The target is a DUF4399 domain-containing protein from Limnohabitans sp.

Target sequence: MMNISAATVLLAATGFASTALAQTGSVKLVSPIDGAMLDAPGPIQVVYEVVSGPKVDHVHLYVDGKETAVLREARGTHNLKPLSSGAHEVCIKAVTRAHVPTGLEQCNKITVQ

Starting minibinder: NSDMSVEEPLRKYLRQRRDWTTQRIRRLRQELRRMERAGMGDGGNAAYREAARKLQVAQRERRSVRAQLA

Folding the sequences together gives this model.
Amino acid sequence: MMNISAATVLLAATGFASTALAQTGSVKLVSPIDGAMLDAPGPIQVVYEVVSGPKVDHVHLYVDGKETAVLREARGTHNLKPLSSGAHEVCIKAVTRAHVPTGLEQCNKITVQ
Amino acid sequence: NSDMSVEEPLRKYLRQRRDWTTQRIRRLRQELRRMERAGMGDGGNAAYREAARKLQVAQRERRSVRAQLA
Repeated sequence: MMNISAATVLLAATGFASTALAQTGSVKLVSPIDGAMLDAPGPIQVVYEVVSGPKVDHVHLYVDGKETAVLREARGTHNLKPLSSGAHEVCIKAVTRAHVPTGLEQCNKITVQ
Repeated sequence: NSDMSVEEPLRKYLRQRRDWTTQRIRRLRQELRRMERAGMGDGGNAAYREAARKLQVAQRERRSVRAQLA
């Protein structure tokens, strides 16, 4: 009879990491999608959703590592200020009421032409 | 009413991007054709290369936007 699987099931305590993620909720950067190529000068709108976790109060918006907005709704839209041509990174990060990072985030890489 | 979906704002934005990229593709194609008729339509002409590059980007964006709207 097999059973390497028993040890694997225990070491698939990768489930251990998965369990932690399941308790935190999630964030979703719905638009712009990852890998988007966006032709300037058209407006760029961020569309986002947050699935609440125990500590999630709101999200912060980052462009190229700099915070550019605080977004108080669990879901909504936000127009970006004009971006230079080239590669950019857009992230949303969920925080507590005290502005402490929760670890819930999504970053998409885009190219602006 | 408790509908807080972002689907409608997203689709409105995507339709705007689709329409904008459609107009841009038309203008870039016209520009490329104009240069071709003038004997300036090849890879040695920097303006031609740049317009062709912009066209590819606009076309890729429109395809992506159309896929998201489907």

All structures and changes in binding described here were predicted, and none was measured.

## Design 1: Glu61Asp

Glu61, on the binder's second helix, lay against target Leu38 and hydrogen-bonded to the backbone of target Asp39. The thing to know about Glu61Asp is that it greatly strengthened the predicted interaction. Aspartate kept both contacts and also nestled against Asp39, so the shorter side chain probably fitted this loop more snugly. This design became the reference.

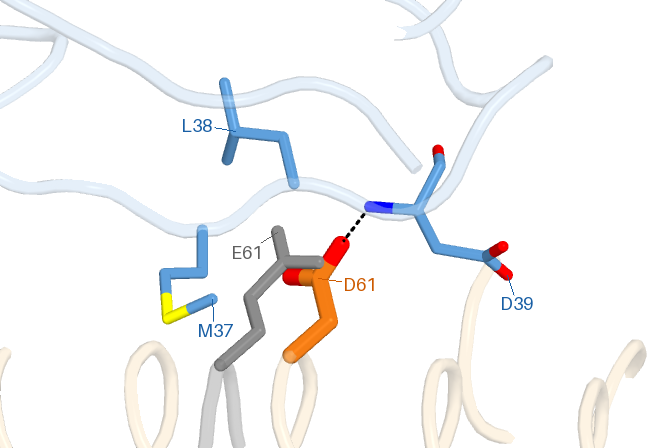
Glu61Asp beside target Met37, Leu38 and Asp39, with the old side chain gray, the new one orange and target residues blue. Here and below, any dashes link polar atoms that lie close in one sampled model; the discussion ignores those that don't recur across predictions.

## Design 2: Arg24Met

Arg24, on the first helix, formed a salt bridge with target Asp39. With Arg24Met, predicted binding went down sharply. The binder could not be placed reliably, plausibly because methionine offers no charge to pair with the aspartate.

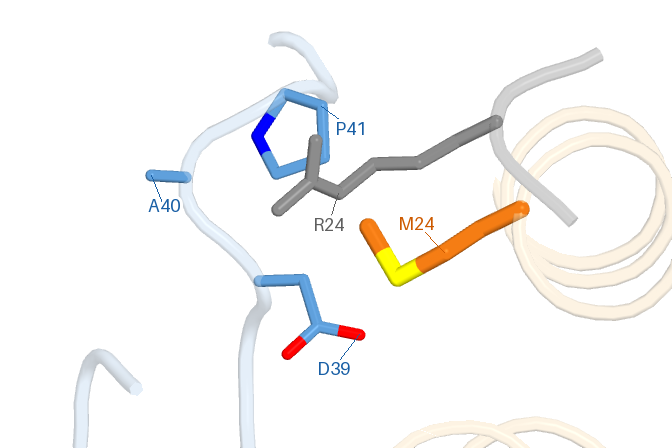
Arg24Met with target Asp39, Ala40 and Pro41.

## Design 3: Pro9Ala

Pro9, in the first helix, only grazed target Gln45 and Thr77. For the Pro9Ala variant, computed affinity rose relative to the reference. Alanine brushed those residues and Val47, hardly enough to explain the gain; removing a proline may have steadied the helix. The swap was carried forward.

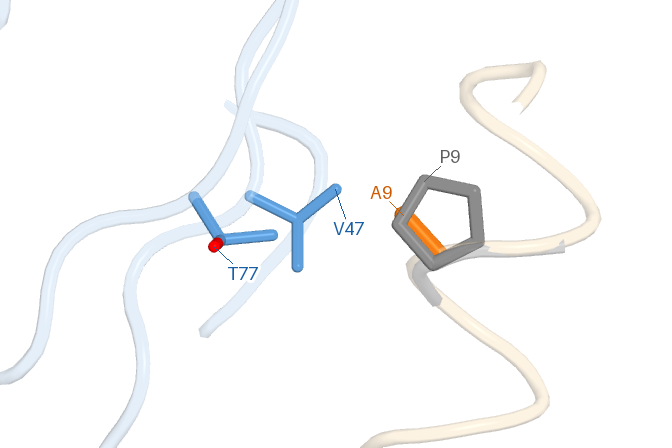
Pro9Ala with target Val47 and Thr77.

## Design 4: Val57Ile/Asp61Glu

On the second helix, Val57 rested on target Asp39 and Gln113, while Asp61 held the target's Leu38–Asp39 segment. Val57Ile/Asp61Glu loosened the binder's modelled grip considerably. Isoleucine kept valine's partners, while glutamate retained the backbone hydrogen bond but lost the close fit against Asp39. Since this undid the first design's swap, glutamate was the likelier cause.

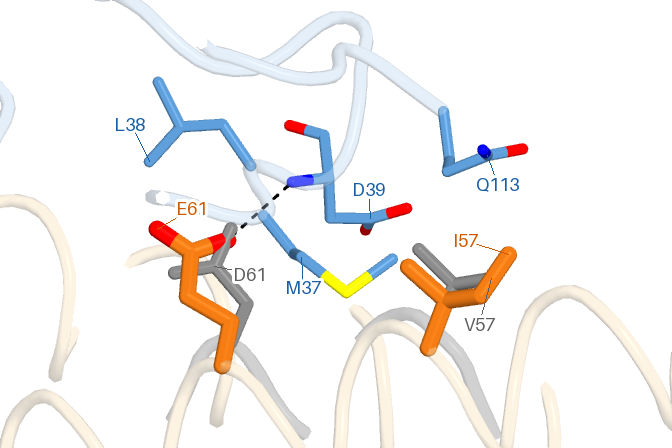
Val57Ile/Asp61Glu with target Met37, Leu38, Asp39 and Gln113.

## Design 5: Trp20Met

Trp20, on the first helix, covered target Asp39, Pro41, Gly42 and Pro43. Per the model, Trp20Met probably lowered affinity a great deal. No dependable binding arrangement emerged. Prolines and glycine make a good bed for a broad, flat ring, which a flexible methionine presumably could not replace.

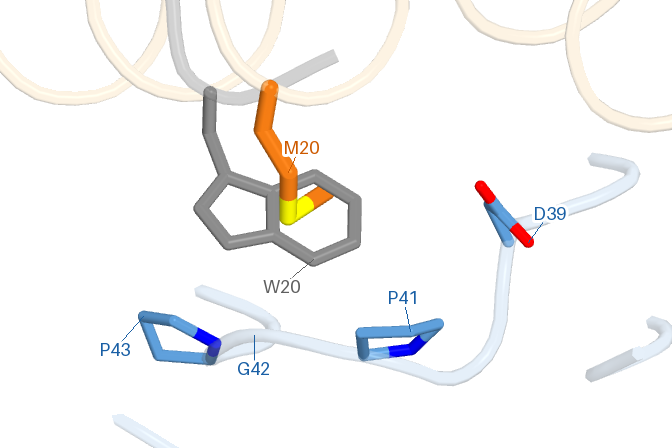
Trp20Met with target Asp39, Pro41, Gly42 and Pro43.

## Design 6: Ala58Arg

Ala58, on the second helix, made only glancing contact with target Asp39. Ala58Arg markedly weakened the predicted interaction. Arginine did form a salt bridge with Asp39, but the binder's Arg24 and Val57 both lost their packing against that residue. The newcomer seems to have crowded a site that was already well served.

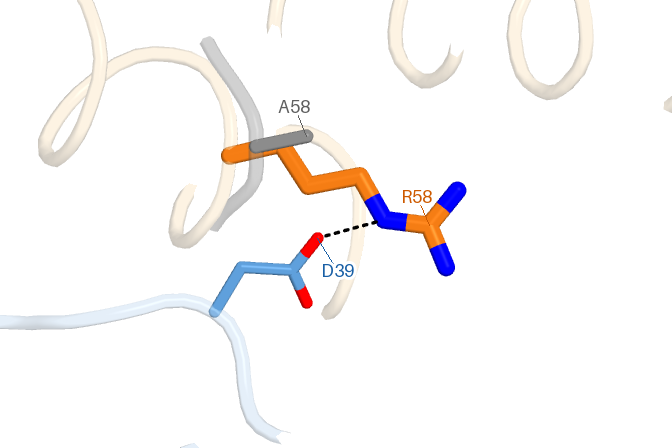
Ala58Arg with target Asp39.

## Design 7: Leu10Asp/Arg24Gln

On the first helix, Leu10 sat against target Val30 and Val47, while Arg24 paired with target Asp39 and touched Pro41. What happened to predicted binding was that it dropped steeply. The binder's position became uncertain. Putting a charge against valines and removing a salt bridge could each be costly, and their shares could not be separated.

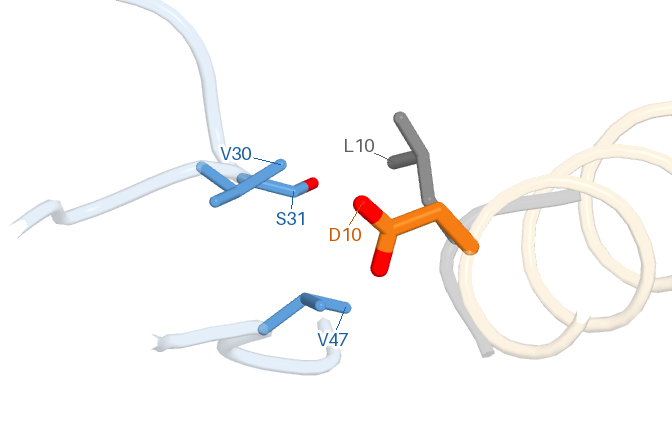
Leu10Asp with target Val30, Ser31 and Val47, the variant overlaid on the earlier design's pose.

## Design 8: Ala9Arg

The binder's Ala9 lay just within reach of target Gln45, Val47 and Thr77. For Ala9Arg, computed affinity rose above that of the reference. Arginine stretched across target Arg75, Gly76 and Thr77; binder Met4 gained a backbone hydrogen bond to Arg75, though binder Val6 lost contact with it. With a positive target residue alongside, reach probably mattered more than charge. This became the reference.

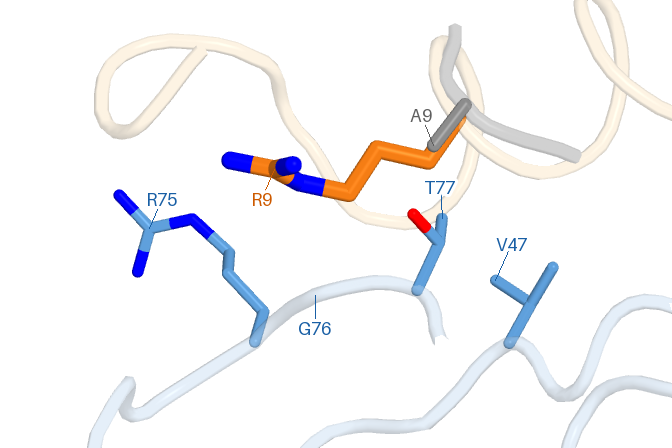
Ala9Arg with target Val47, Arg75, Gly76 and Thr77.

## Design 9: Trp20Tyr/Asp61Asn

The binder's Trp20 and Asp61 both engaged the target loop around Asp39. With Trp20Tyr/Asp61Asn, the modelled grip became much looser. Tyrosine kept tryptophan's partners, but asparagine shifted from target Leu38 to Met37, and binder Arg17 traded its backbone hydrogen bond from Asp39 to Met37. The loop's bonding pattern appeared disturbed, though either swap could have been responsible.

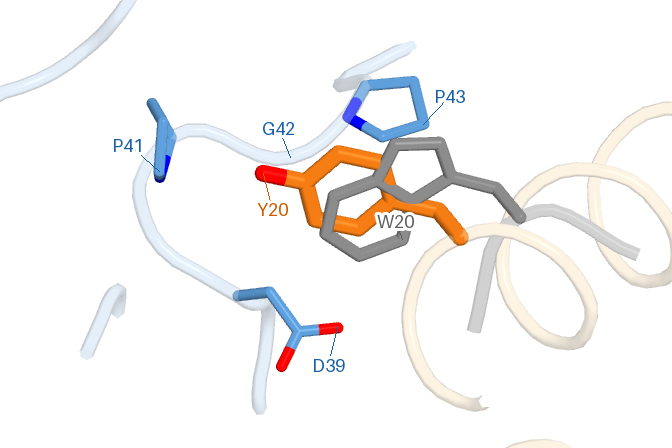
Trp20Tyr with target Asp39, Pro41, Gly42 and Pro43.

## Design 10: Ser2Pro/Arg9Met

Ser2, in the binder's N-terminal loop, skimmed target Arg75, while Arg9 lay along target Arg75, Gly76 and Thr77. According to the model, Ser2Pro/Arg9Met probably boosted affinity. Both new residues kept the old contacts. Methionine may have preserved the reach without repelling Arg75, or proline may have stiffened the terminus; neither was tested alone. Both were carried forward.

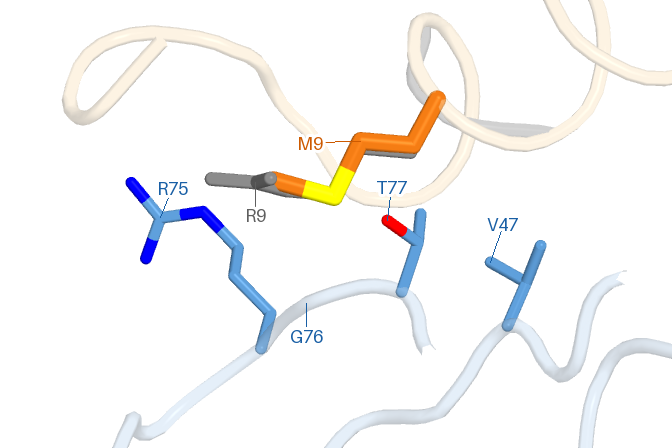
Arg9Met with target Val47, Arg75, Gly76 and Thr77.

## Design 11: Val57Ile

The binder's Val57 leaned on target Asp39 and Gln113. On its own, Val57Ile left the predicted interaction essentially alone. Isoleucine met the same partners, its extra carbon apparently tolerated, which pointed further to Asp61Glu as the trouble in design 4. The reference kept valine.

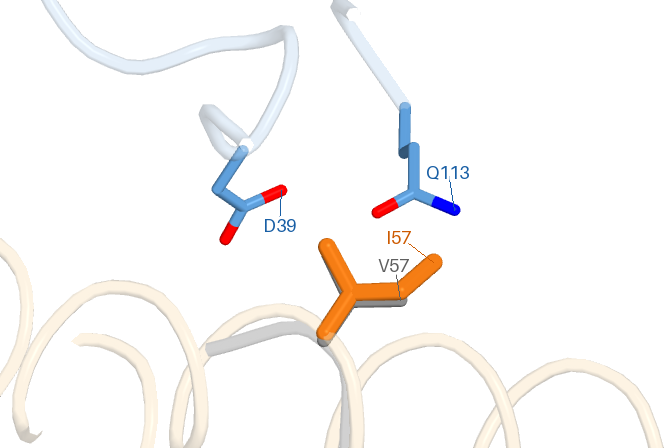
Val57Ile with target Asp39 and Gln113.

## Design 12: Asp61His

The binder's Asp61 fitted against target Leu38 and Asp39, hydrogen-bonding to the latter's backbone. With Asp61His, predicted binding fell a long way. Histidine touched only Leu38, and binder Trp20 and Val57 also lost contact with Asp39. The ring probably could neither fit the space nor reproduce the carboxylate's bond.

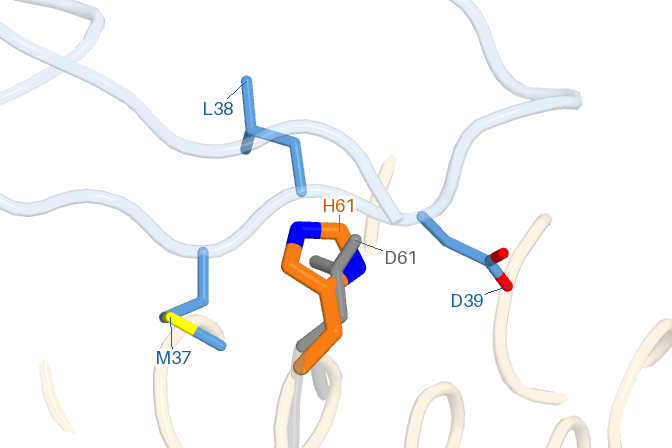
Asp61His with target Met37, Leu38 and Asp39.

## Design 13: Val6Asn/Arg53Ser

Val6, on the first helix, contacted target Val30 and Glu49; Arg53, on the second, just reached target Gln113. For this variant, computed affinity fell far below the reference. Asparagine stayed on Val30 and hydrogen-bonded to Glu49, while serine made no lasting contact. Lost hydrophobic character at position 6 or lost positive charge at 53 could have been the cause.

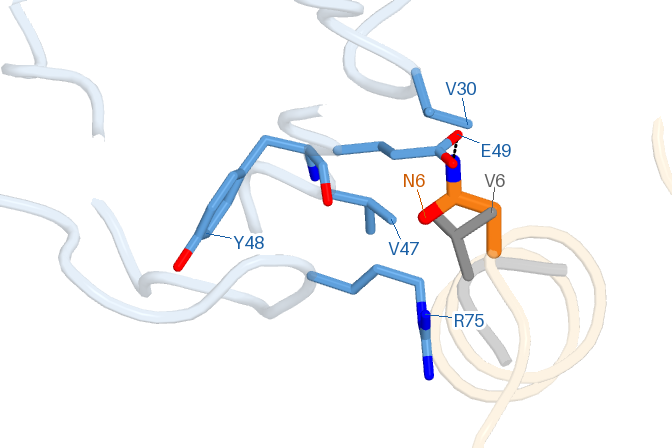
Val6Asn with target Val30, Val47, Tyr48, Glu49 and Arg75.

## Design 14: Asp61Ile

Here isoleucine replaced the binder aspartate that bonded to the backbone of target Asp39. The modelled grip was thereby greatly loosened. Isoleucine touched target Met37, Leu38 and Asp39 but could not hydrogen-bond, and binder Arg17 lost its bonds to the Asp39 and Pro43 backbone, gaining one to Met37. Nonpolar contact seemed a poor substitute for the polar anchor.

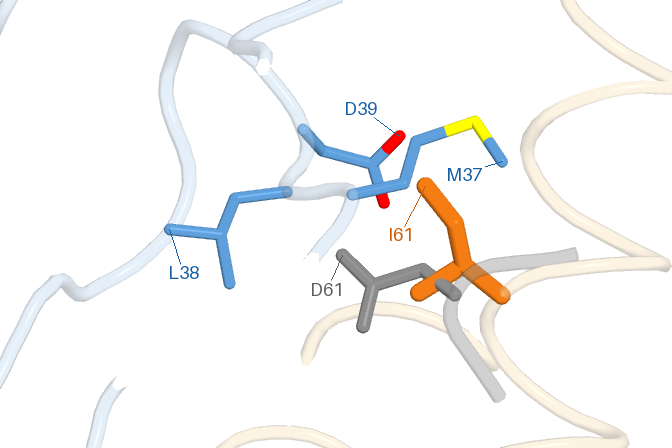
Asp61Ile with target Met37, Leu38 and Asp39.

## Design 15: Ser5Thr

Ser5, just before the first helix, lightly brushed target Arg75. Per the model, Ser5Thr probably did not alter affinity. Threonine remained equally peripheral, its added methyl apparently finding little to touch, and the reference stood.

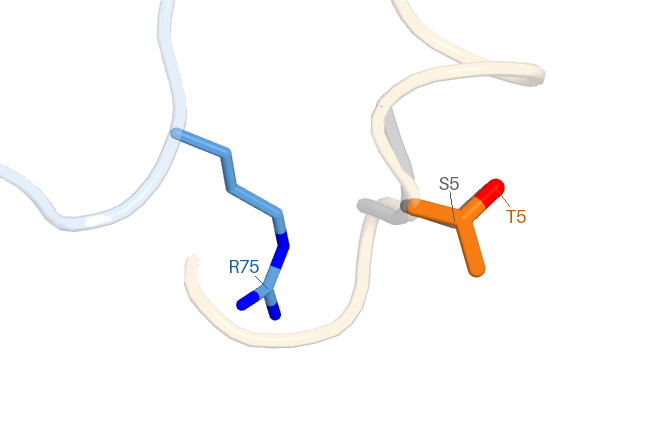
Ser5Thr with target Arg75.

## Design 16: Asp61Ser

This swap put a smaller, neutral residue in place of Asp61, the binder's link to target Leu38 and Asp39. Asp61Ser severely weakened the predicted interaction. Serine only skimmed the loop, and binder Arg60 lost its hydrogen bond to target Gln113. Taken together, the variants suggested that this position needed both aspartate's length and its carboxylate.

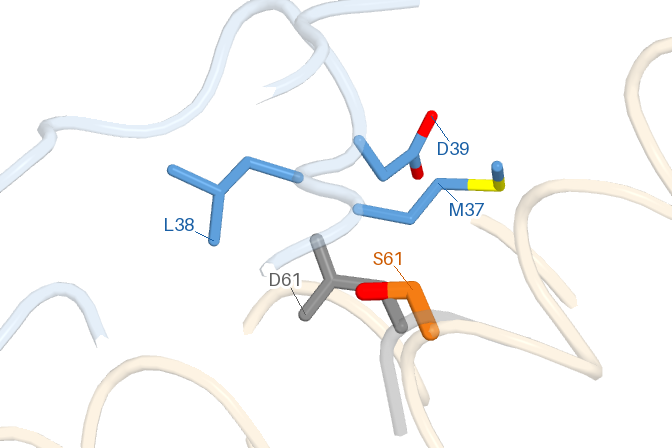
Asp61Ser with target Met37, Leu38 and Asp39.

## Design 17: Trp20Ser

The binder's Trp20 spread over target Asp39 and the Pro41–Pro43 stretch. With Trp20Ser, predicted binding went down heavily. Serine had no persistent partner, binder Tyr13 lost its bond to the Pro43 backbone, and binder Arg17 came away from Gly42. The large ring probably helped seat its neighbours as well as covering the loop.

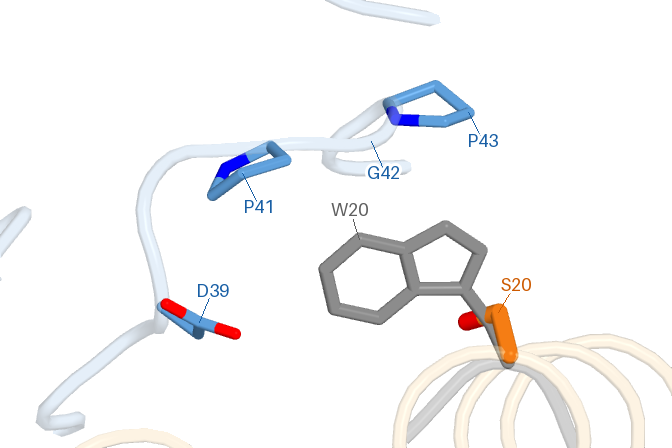
Trp20Ser with target Asp39, Pro41, Gly42 and Pro43.

## Design 18: Pro2Gln

Pro2, near the binder's N-terminus, had only a faint contact with target Arg75. For Pro2Gln, computed affinity stayed about level. Glutamine hydrogen-bonded to target Glu73 and, through its backbone, to Arg75, but exposed bonds at a flexible end may do little more than replace bonds to water. The reference kept proline.

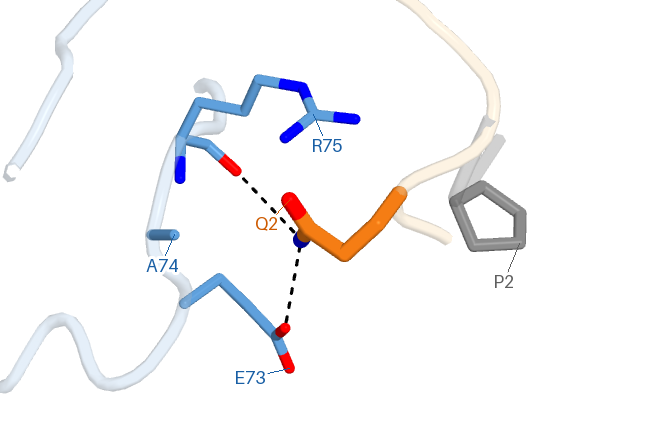
Pro2Gln with target Glu73, Ala74 and Arg75.

## What the target wants

The best overall was design 10, which differed from the start by Ser2Pro/Pro9Met/Glu61Asp. Its interface was modelled with confidence, and its predicted binding was far stronger than the starting design's.

Final sequence: NPDMSVEEMLRKYLRQRRDWTTQRIRRLRQELRRMERAGMGDGGNAAYREAARKLQVAQRDRRSVRAQLA

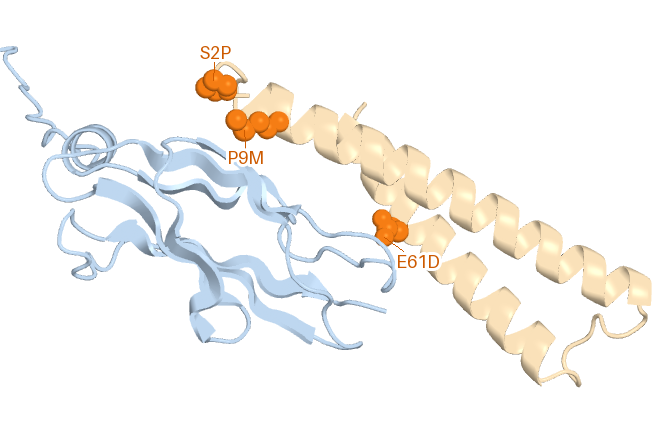
The final complex, with the target pale blue, the binder pale orange and the side chains that differ from the start as orange spheres.

Above all, the predictions favored a precise fit around the target loop from Met37 to Pro43. On the binder, that meant aspartate at 61 for the Asp39 backbone, arginine at 24 for the Asp39 side chain, and tryptophan at 20 over the prolines and glycine. Binder Tyr13 and Arg17 added backbone hydrogen bonds but were never swapped, and either valine or isoleucine served at 57.

Along the target's strands, the predictions favored a long side chain at binder position 9, methionine in the best design, lying over Arg75 to Thr77. Hydrophobic Val6 and Leu10 against target Val30 looked worth keeping, although each was changed only in a double swap. Binder positions 2 and 5 tolerated the alternatives tried.

The predictions argued against proline at 9, smaller nonaromatic residues at 20, losing the charge at 24, replacing Asp61, and crowding target Asp39 with another arginine from position 58, where a new salt bridge did not make up for the packing it displaced.